# Minibinder variants against a Bacillus group-specific protein

The target was a group-specific protein from Bacillus. Its binding site combined loops and strands with a helical stretch, presenting aromatic and aliphatic side chains among charged ones. Every structure, contact and binding outcome described here was computed rather than measured.

Target sequence: MKIPPHITGLKAIHLNSHNENETKRIFYDVLRTCKFKIVEWIQPHYPKNFFEVIVIIDDKEFIILLHEFYPFLAFADKNVEGKIIFSFIDMPILESEFEAYYQVLSKAYLEKPFIPREHNLTEEELKDAKYWRPENIGEVIFNVWD

Starting binder, 75 residues: SLTPTEHQQQVNIYTYLYEKMKKRGGYLEQIRQLIRELAKAKPQDQERIIREIRFLVRKMRAEDIAEAEAEELNQ

Computed backbone of the complex, before any changes:
Amino acid sequence: MKIPPHITGLKAIHLNSHNENETKRIFYDVLRTCKFKIVEWIQPHYPKNFFEVIVIIDDKEFIILLHEFYPFLAFADKNVEGKIIFSFIDMPILESEFEAYYQVLSKAYLEKPFIPREHNLTEEELKDAKYWRPENIGEVIFNVWD
Amino acid sequence: SLTPTEHQQQVNIYTYLYEKMKKRGGYLEQIRQLIRELAKAKPQDQERIIREIRFLVRKMRAEDIAEAEAEELNQ
């Protein structure tokens, strides 16, 4: 997949965030069906461009990431305190249910090196990428830059 | 307003960005102090402090990018 323009949120004036009530309903339905419980729903606040949903099953916590504007969803291990960089994982059971609503991005894809010319970032987003130096595709899609 | 988790995430985000920025004299120390203020901020002050940090981060980033571009032209 090529990363689309305005993925960072920069000048995303033509993009709409997800409808909050509909998004919560989808997550509740999928997670209940798979016997996951929602621990916390964390909103995207500028400059963060994604939602985080902390979920628990069998006393283990995981993070579901949803891009603010694009229907891109991913799974991650719970972050170490203070860490912003995610350790992406695959969750096949949840993936199969969420694919009805979102494009689920795999660990293998998200961990690929970011090569700017392979994607569709805007010129301003490319300047930001040179400045912040993301290691992989996941850091560009789920990012905290200005 | 921010939940306690969202408030802490804002502190963590700007701490992370601060650590990735090039060192600059007065702006960098001002950002560090504002992050300390944000960590202790009451809910009614959080958005104001975040706006101040955002302004300085953007200003430093713009200046750093401009310097890098000027160096490329002079190589």

In the starting model, binder helix 1 ran from target Glu40 and His45, past Pro47, Lys48 and Val144, to Trp132. Helix 3 faced target Tyr46, Asp146 and the helical stretch from Lys127 to Trp132. Each variant was made from the parent sequence, meaning the best design up to that point, and all edits were to the binder.

## 1. Asp64 to Ser

Asp64 to Ser was a loser for predicted binding, by a wide margin. On helix 3, Asp64 had both lain against target Tyr131 and hydrogen-bonded to it. The shorter serine still touched the ring but lost the bond, and neighbouring binder Ile65 also lost contact with Tyr131. A looser hold on this tyrosine probably explained the drop.

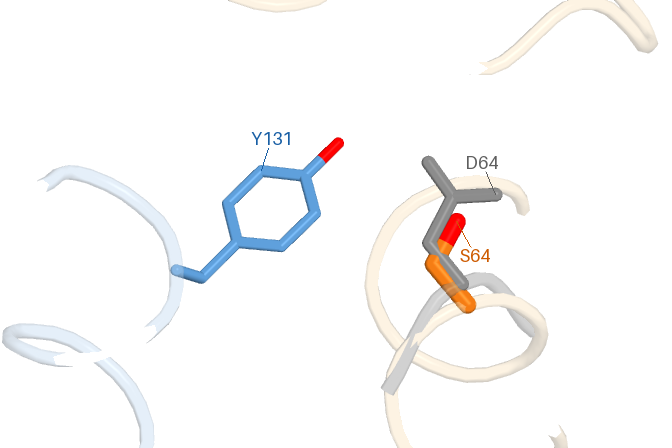
Asp64 to Ser beside target Tyr131, with the old side chain gray, the new one orange and the target blue. Each close-up shows one of several predicted models, with close polar atoms joined by dashes; the text goes by what most predictions agree on, which may be fewer bonds.

## 2. Leu17 to Phe

The bottom line on Leu17 to Phe was poorer predicted binding. Leu17, on helix 1, had rested on target Trp132. Phenylalanine kept that contact and also reached Pro47, Val144 and Asp146. Touching more of the target did not help, perhaps because the ring fitted the space less comfortably.

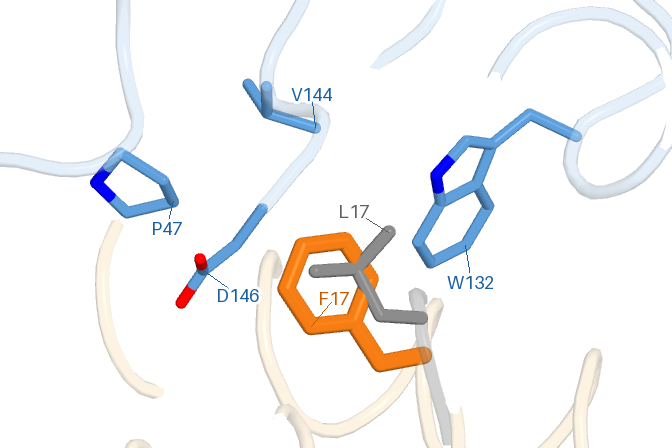
Leu17 to Phe among target Pro47, Trp132, Val144 and Asp146.

## 3. Leu2 to Lys and Asn12 to Gly

The Leu2 to Lys and Asn12 to Gly substitutions sharply reduced predicted affinity. Leu2, in the N-terminal loop, had touched target His45, and Asn12 had met target Gly82. The variant could not be placed reliably on the target. Glycine may have destabilised helix 1, but the two edits' effects could not be separated.

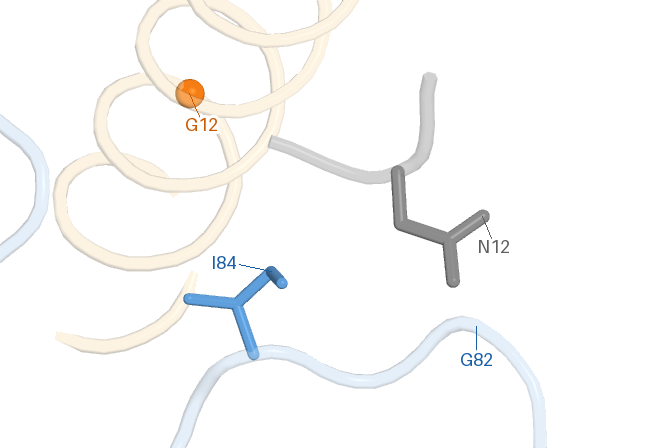
Asn12 to Gly near target Gly82 and Ile84, with the variant laid onto the parent's pose.

## 4. Ile13 to Met and Val57 to Ile

The computed effect of Ile13 to Met with Val57 to Ile on binding was negative. On helix 1, methionine retained target Lys48 and Val144 but exchanged Pro47 for Ile84. On helix 3, Ile57 settled against target Trp132, which valine had only grazed. Elsewhere, binder Gln9 reached target Ile42 while binder Ile65 left Tyr131. These mixed changes pointed to no single cause.

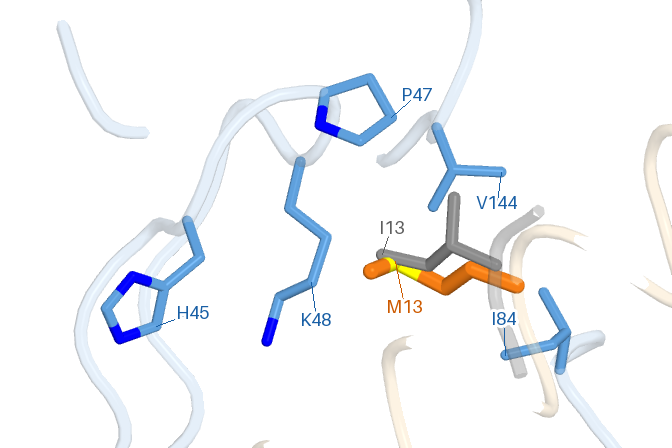
Ile13 to Met among target His45, Pro47, Lys48, Ile84 and Val144.

## 5. Tyr14 to Asn and Arg54 to Pro

With Tyr14 to Asn and Arg54 to Pro, modelled binding worsened greatly. The original residues had leaned on target Pro47 and Tyr46 respectively, and no dependable binding arrangement emerged without them. Losing an aromatic ring from helix 1, putting a helix-breaking proline into helix 3, or both could have been responsible.

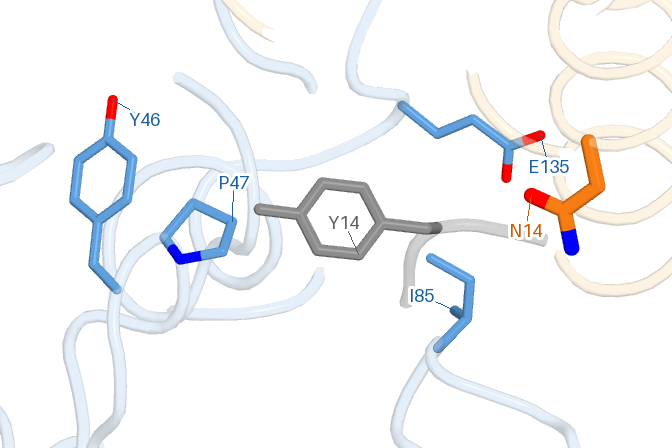
Tyr14 to Asn near target Tyr46, Pro47, Ile85 and Glu135, with the variant overlaid on the parent's pose.

## 6. Glu69 to Phe

Glu69 to Phe came out a loser for predicted binding. Glu69, late in helix 3, had formed a salt bridge with target Lys127, whereas phenylalanine found no lasting partner. The missing charge pair was the likely cost, although binder Gln9 also lost its hydrogen bond to target Lys48.

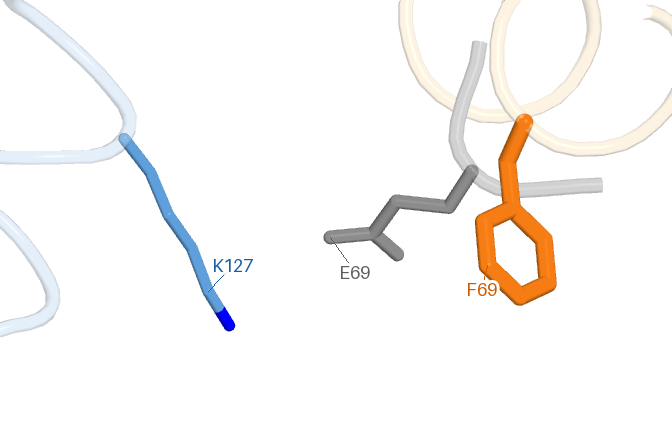
Glu69 to Phe beside target Lys127.

## 7. Leu2 to Thr and Glu6 to Gln

The net result of Leu2 to Thr with Glu6 to Gln was much poorer predicted binding. Both original residues had contacted target His45, and Glu6, on helix 1, had hydrogen-bonded to it and to the backbone of target Gln43. The variant's position on the target became uncertain, suggesting that this end of the binder helped to orient it.

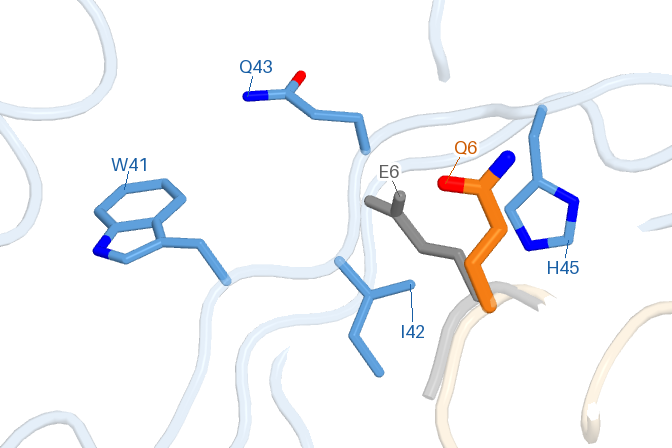
Glu6 to Gln near target Trp41, Ile42, Gln43 and His45.

## 8. Arg58 to Thr

The Arg58 to Thr substitution was roughly neutral for predicted affinity and was not kept. From helix 3, Arg58 had made a hydrogen bond to target Tyr46 and a salt bridge with Asp146. Threonine made no consistent contact. Those bonds may have barely repaid the cost of desolvating and ordering a flexible arginine.

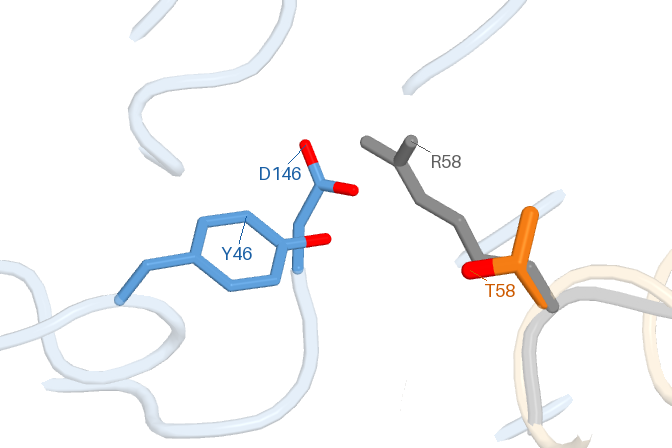
Arg58 to Thr near target Tyr46 and Asp146.

## 9. Lys20 to Met

The effect of Lys20 to Met on modelled binding was strongly negative. At the end of helix 1, Lys20 had lain along target Trp132 and hydrogen-bonded to its backbone. With methionine, the binder had no well-defined placement. Methionine offers a similarly long chain but no amino group, so lysine's charged tip was probably what mattered.

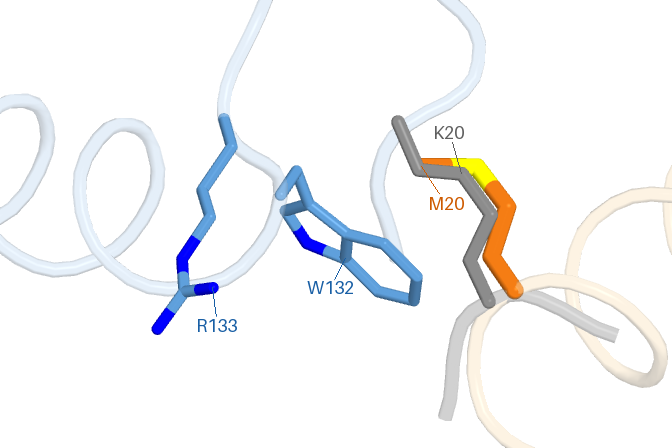
Lys20 to Met beside target Trp132 and Arg133.

## 10. Ile13 to Glu and Arg58 to Tyr

After Ile13 to Glu and Arg58 to Tyr, predicted binding fell steeply, and the complex could not be modelled with confidence. Ile13 had nestled among target Pro47, Lys48 and Val144, while Arg58 had bonded to Tyr46 and Asp146. Burying a carboxylate in the largely nonpolar patch was a plausible cause, though that edit was not tested alone.

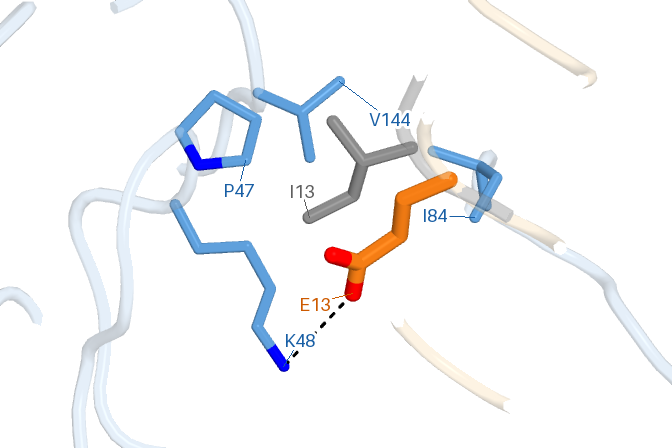
Ile13 to Glu among target Pro47, Lys48, Ile84 and Val144.

## 11. Arg61 to Lys

Arg61 to Lys was a winner for predicted binding and entered the parent sequence. On helix 3, lysine preserved arginine's salt bridge with target Asp128 and its packing against Tyr131 and Trp132. It also added a hydrogen bond to the backbone of target Asp146. The compact amino group apparently suited this spot better than the broad guanidinium group.

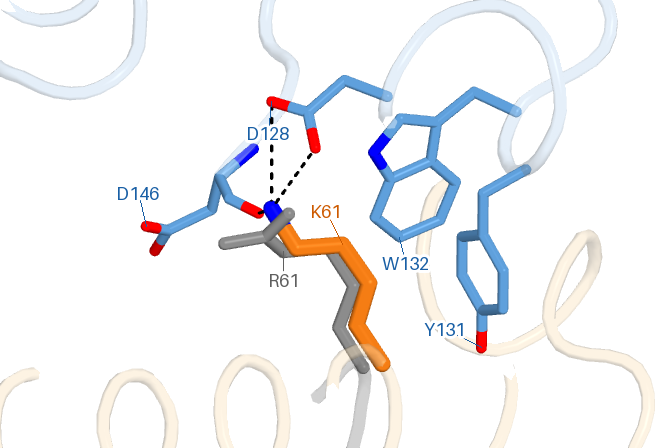
Arg61 to Lys among target Asp128, Tyr131, Trp132 and Asp146.

## 12. Leu2 to Tyr and Glu69 to Asp

The bottom line on Leu2 to Tyr with Glu69 to Asp was poorer computed binding than the new parent sequence. Tyrosine still touched target His45, and aspartate still paired with Lys127. Binder Glu6 gained contacts with His45, but binder Val57 and Ile65 came away from target Trp132 and Tyr131. One possibility was that helix 3 shifted to let the shorter acid reach its partner.

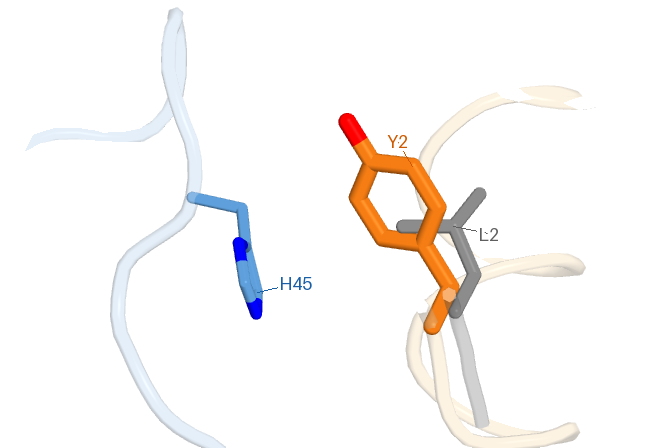
Leu2 to Tyr beside target His45.

## 13. Arg58 to Tyr

The Arg58 to Tyr substitution left predicted affinity about the same and was not carried forward. Tyrosine gave up arginine's contacts with target Tyr46 and Asp146, and binder Lys61 lost its bond to the Asp146 backbone. Binder Glu6 gained hydrogen bonds to target Gln43 and His45, perhaps compensating. This tolerance further implicated Ile13 to Glu in variant 10.

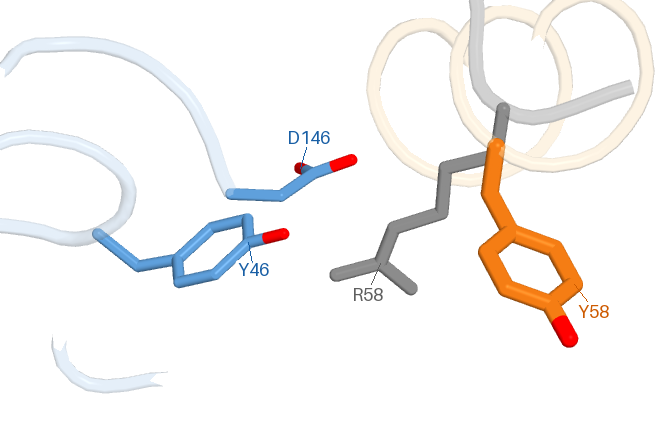
Arg58 to Tyr near target Tyr46 and Asp146.

## 14. Gln9 to Asp and Met60 to Lys

The effect of Gln9 to Asp with Met60 to Lys on predicted binding was positive, and both joined the parent sequence. On helix 1, Gln9 had hydrogen-bonded to target Lys48 and Glu52. Aspartate formed a salt bridge with Lys48, despite sitting near the like charge of Glu52. Position 60, on helix 3, only brushed target Tyr131 before and after.

Elsewhere, binder Ile13 gained contact with Lys48 and binder Arg24 engaged Tyr131, while Val57 left target Trp132. The salt bridge was a plausible contributor, but neither edit was isolated.

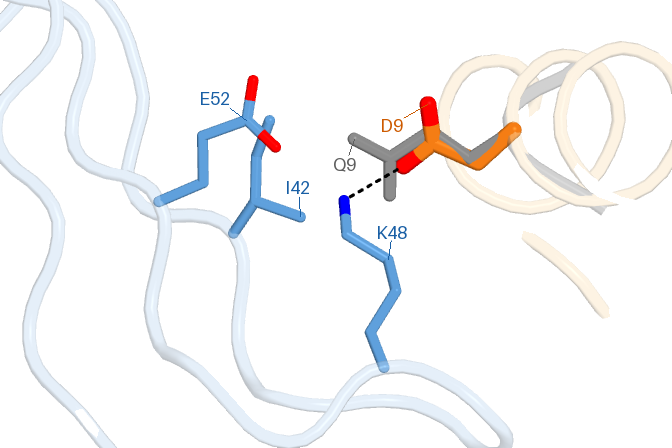
Gln9 to Asp near target Ile42, Lys48 and Glu52.

## 15. Met21 to Ile and Arg24 to Met

With Met21 to Ile and Arg24 to Met, both in the loop after helix 1, expected binding became far worse. Met21 had spanned target Tyr131 and Trp132, whereas isoleucine reached only Trp132. Met24 still touched Tyr131 but lacked arginine's hydrogen bond to its backbone. These losses seemingly outweighed any relief from removing a positive charge near target Arg133.

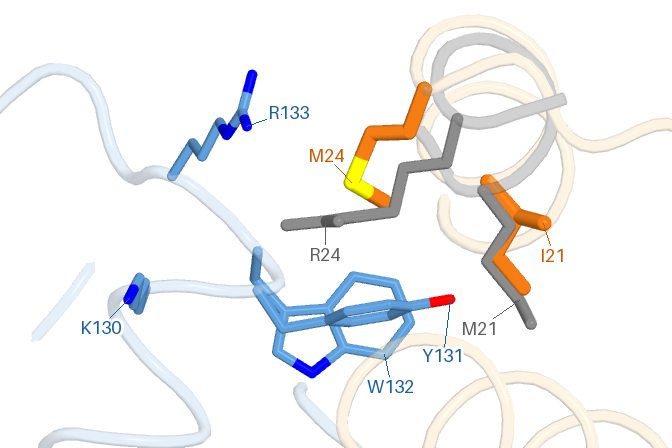
Met21 to Ile and Arg24 to Met near target Lys130, Tyr131, Trp132 and Arg133.

## 16. Leu17 to Ile

Leu17 to Ile was a heavy loser for predicted binding. Isoleucine kept target Trp132 and added Val144, but binder Tyr14 lost its hold on target Asp146, and binder Lys20 lost a hydrogen bond to the Arg133 backbone. Branching closer to the helix may have displaced these neighbours. As with phenylalanine, shape appeared to matter more than extra contact.

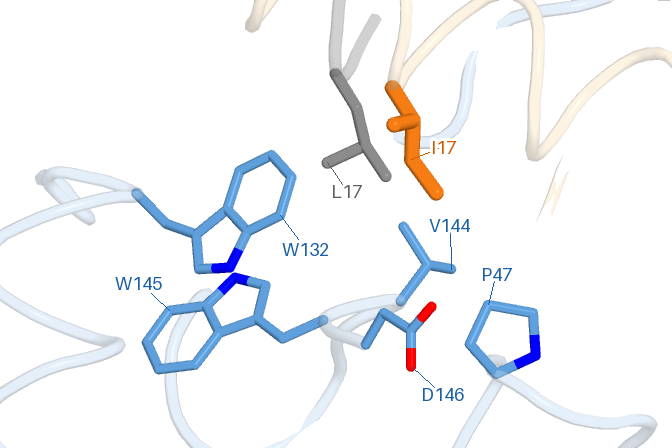
Leu17 to Ile among target Pro47, Trp132, Val144, Trp145 and Asp146.

## 17. Lys22 to Pro

The upshot of Lys22 to Pro was improved predicted binding, and the edit was kept. Lys22, in the loop after helix 1, had made no persistent target contact. Proline rested on target Tyr131, while binder Arg24 withdrew from that residue and from the like charge of Arg133. Binder Asp9 also gained contacts with target His45 and Lys48. Proline may have both stiffened the loop and given Tyr131 a nonpolar partner.

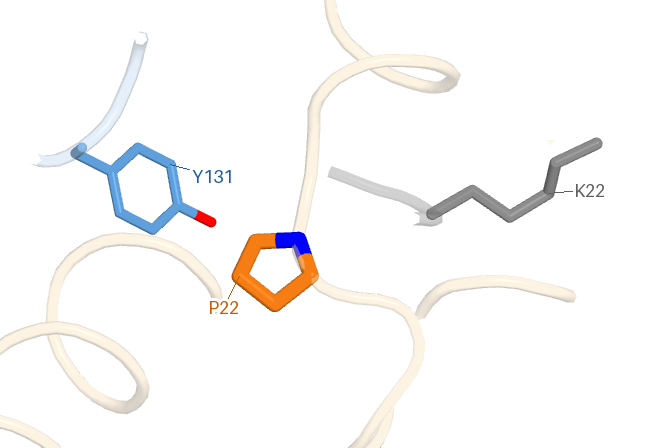
Lys22 to Pro beside target Tyr131, with the old binder laid onto the new pose.

## The best design and what the predictions favored

Variant 17 was the best overall, with far better predicted binding than the start. It carried Gln9 to Asp, Lys22 to Pro, Met60 to Lys and Arg61 to Lys.

Final binder: SLTPTEHQDQVNIYTYLYEKMPKRGGYLEQIRQLIRELAKAKPQDQERIIREIRFLVRKKKAEDIAEAEAEELNQ

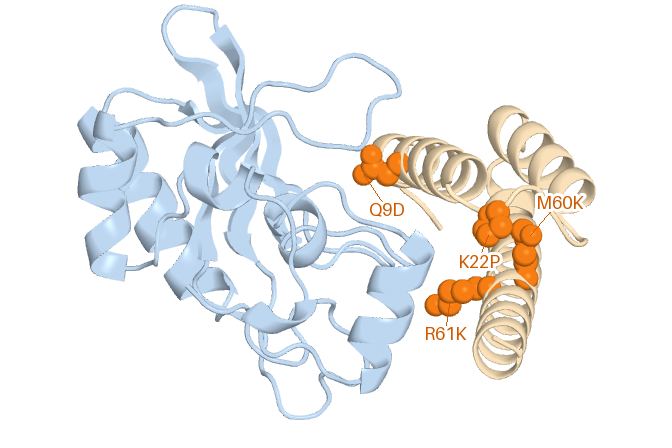
The whole final complex, with the target pale blue, the binder pale orange and side chains that differ from the start as orange spheres.

The predictions favored a binder that surrounded target Tyr131 and Trp132. Binder Leu17, Met21 and Pro22 supplied nonpolar surfaces there, Lys20 and Asp64 supplied hydrogen bonds, and Lys61 linked target Asp128 to the Asp146 backbone. Nearby, target Lys127 was best served by glutamate at binder position 69. Along helix 1, the favored designs had isoleucine at 13 against target Pro47 and Val144, and acids at 6 and 9 by His45 and Lys48, although that evidence came from paired edits. Position 58 tolerated both replacements tried.

The predictions disfavored removing the polar groups at binder positions 20, 64 or 69, and enlarging or reshaping Leu17 even when that added contacts. Less directly, they argued against a charge at position 13 and against glycine or proline within the interface helices, in contrast to the helpful proline in the loop.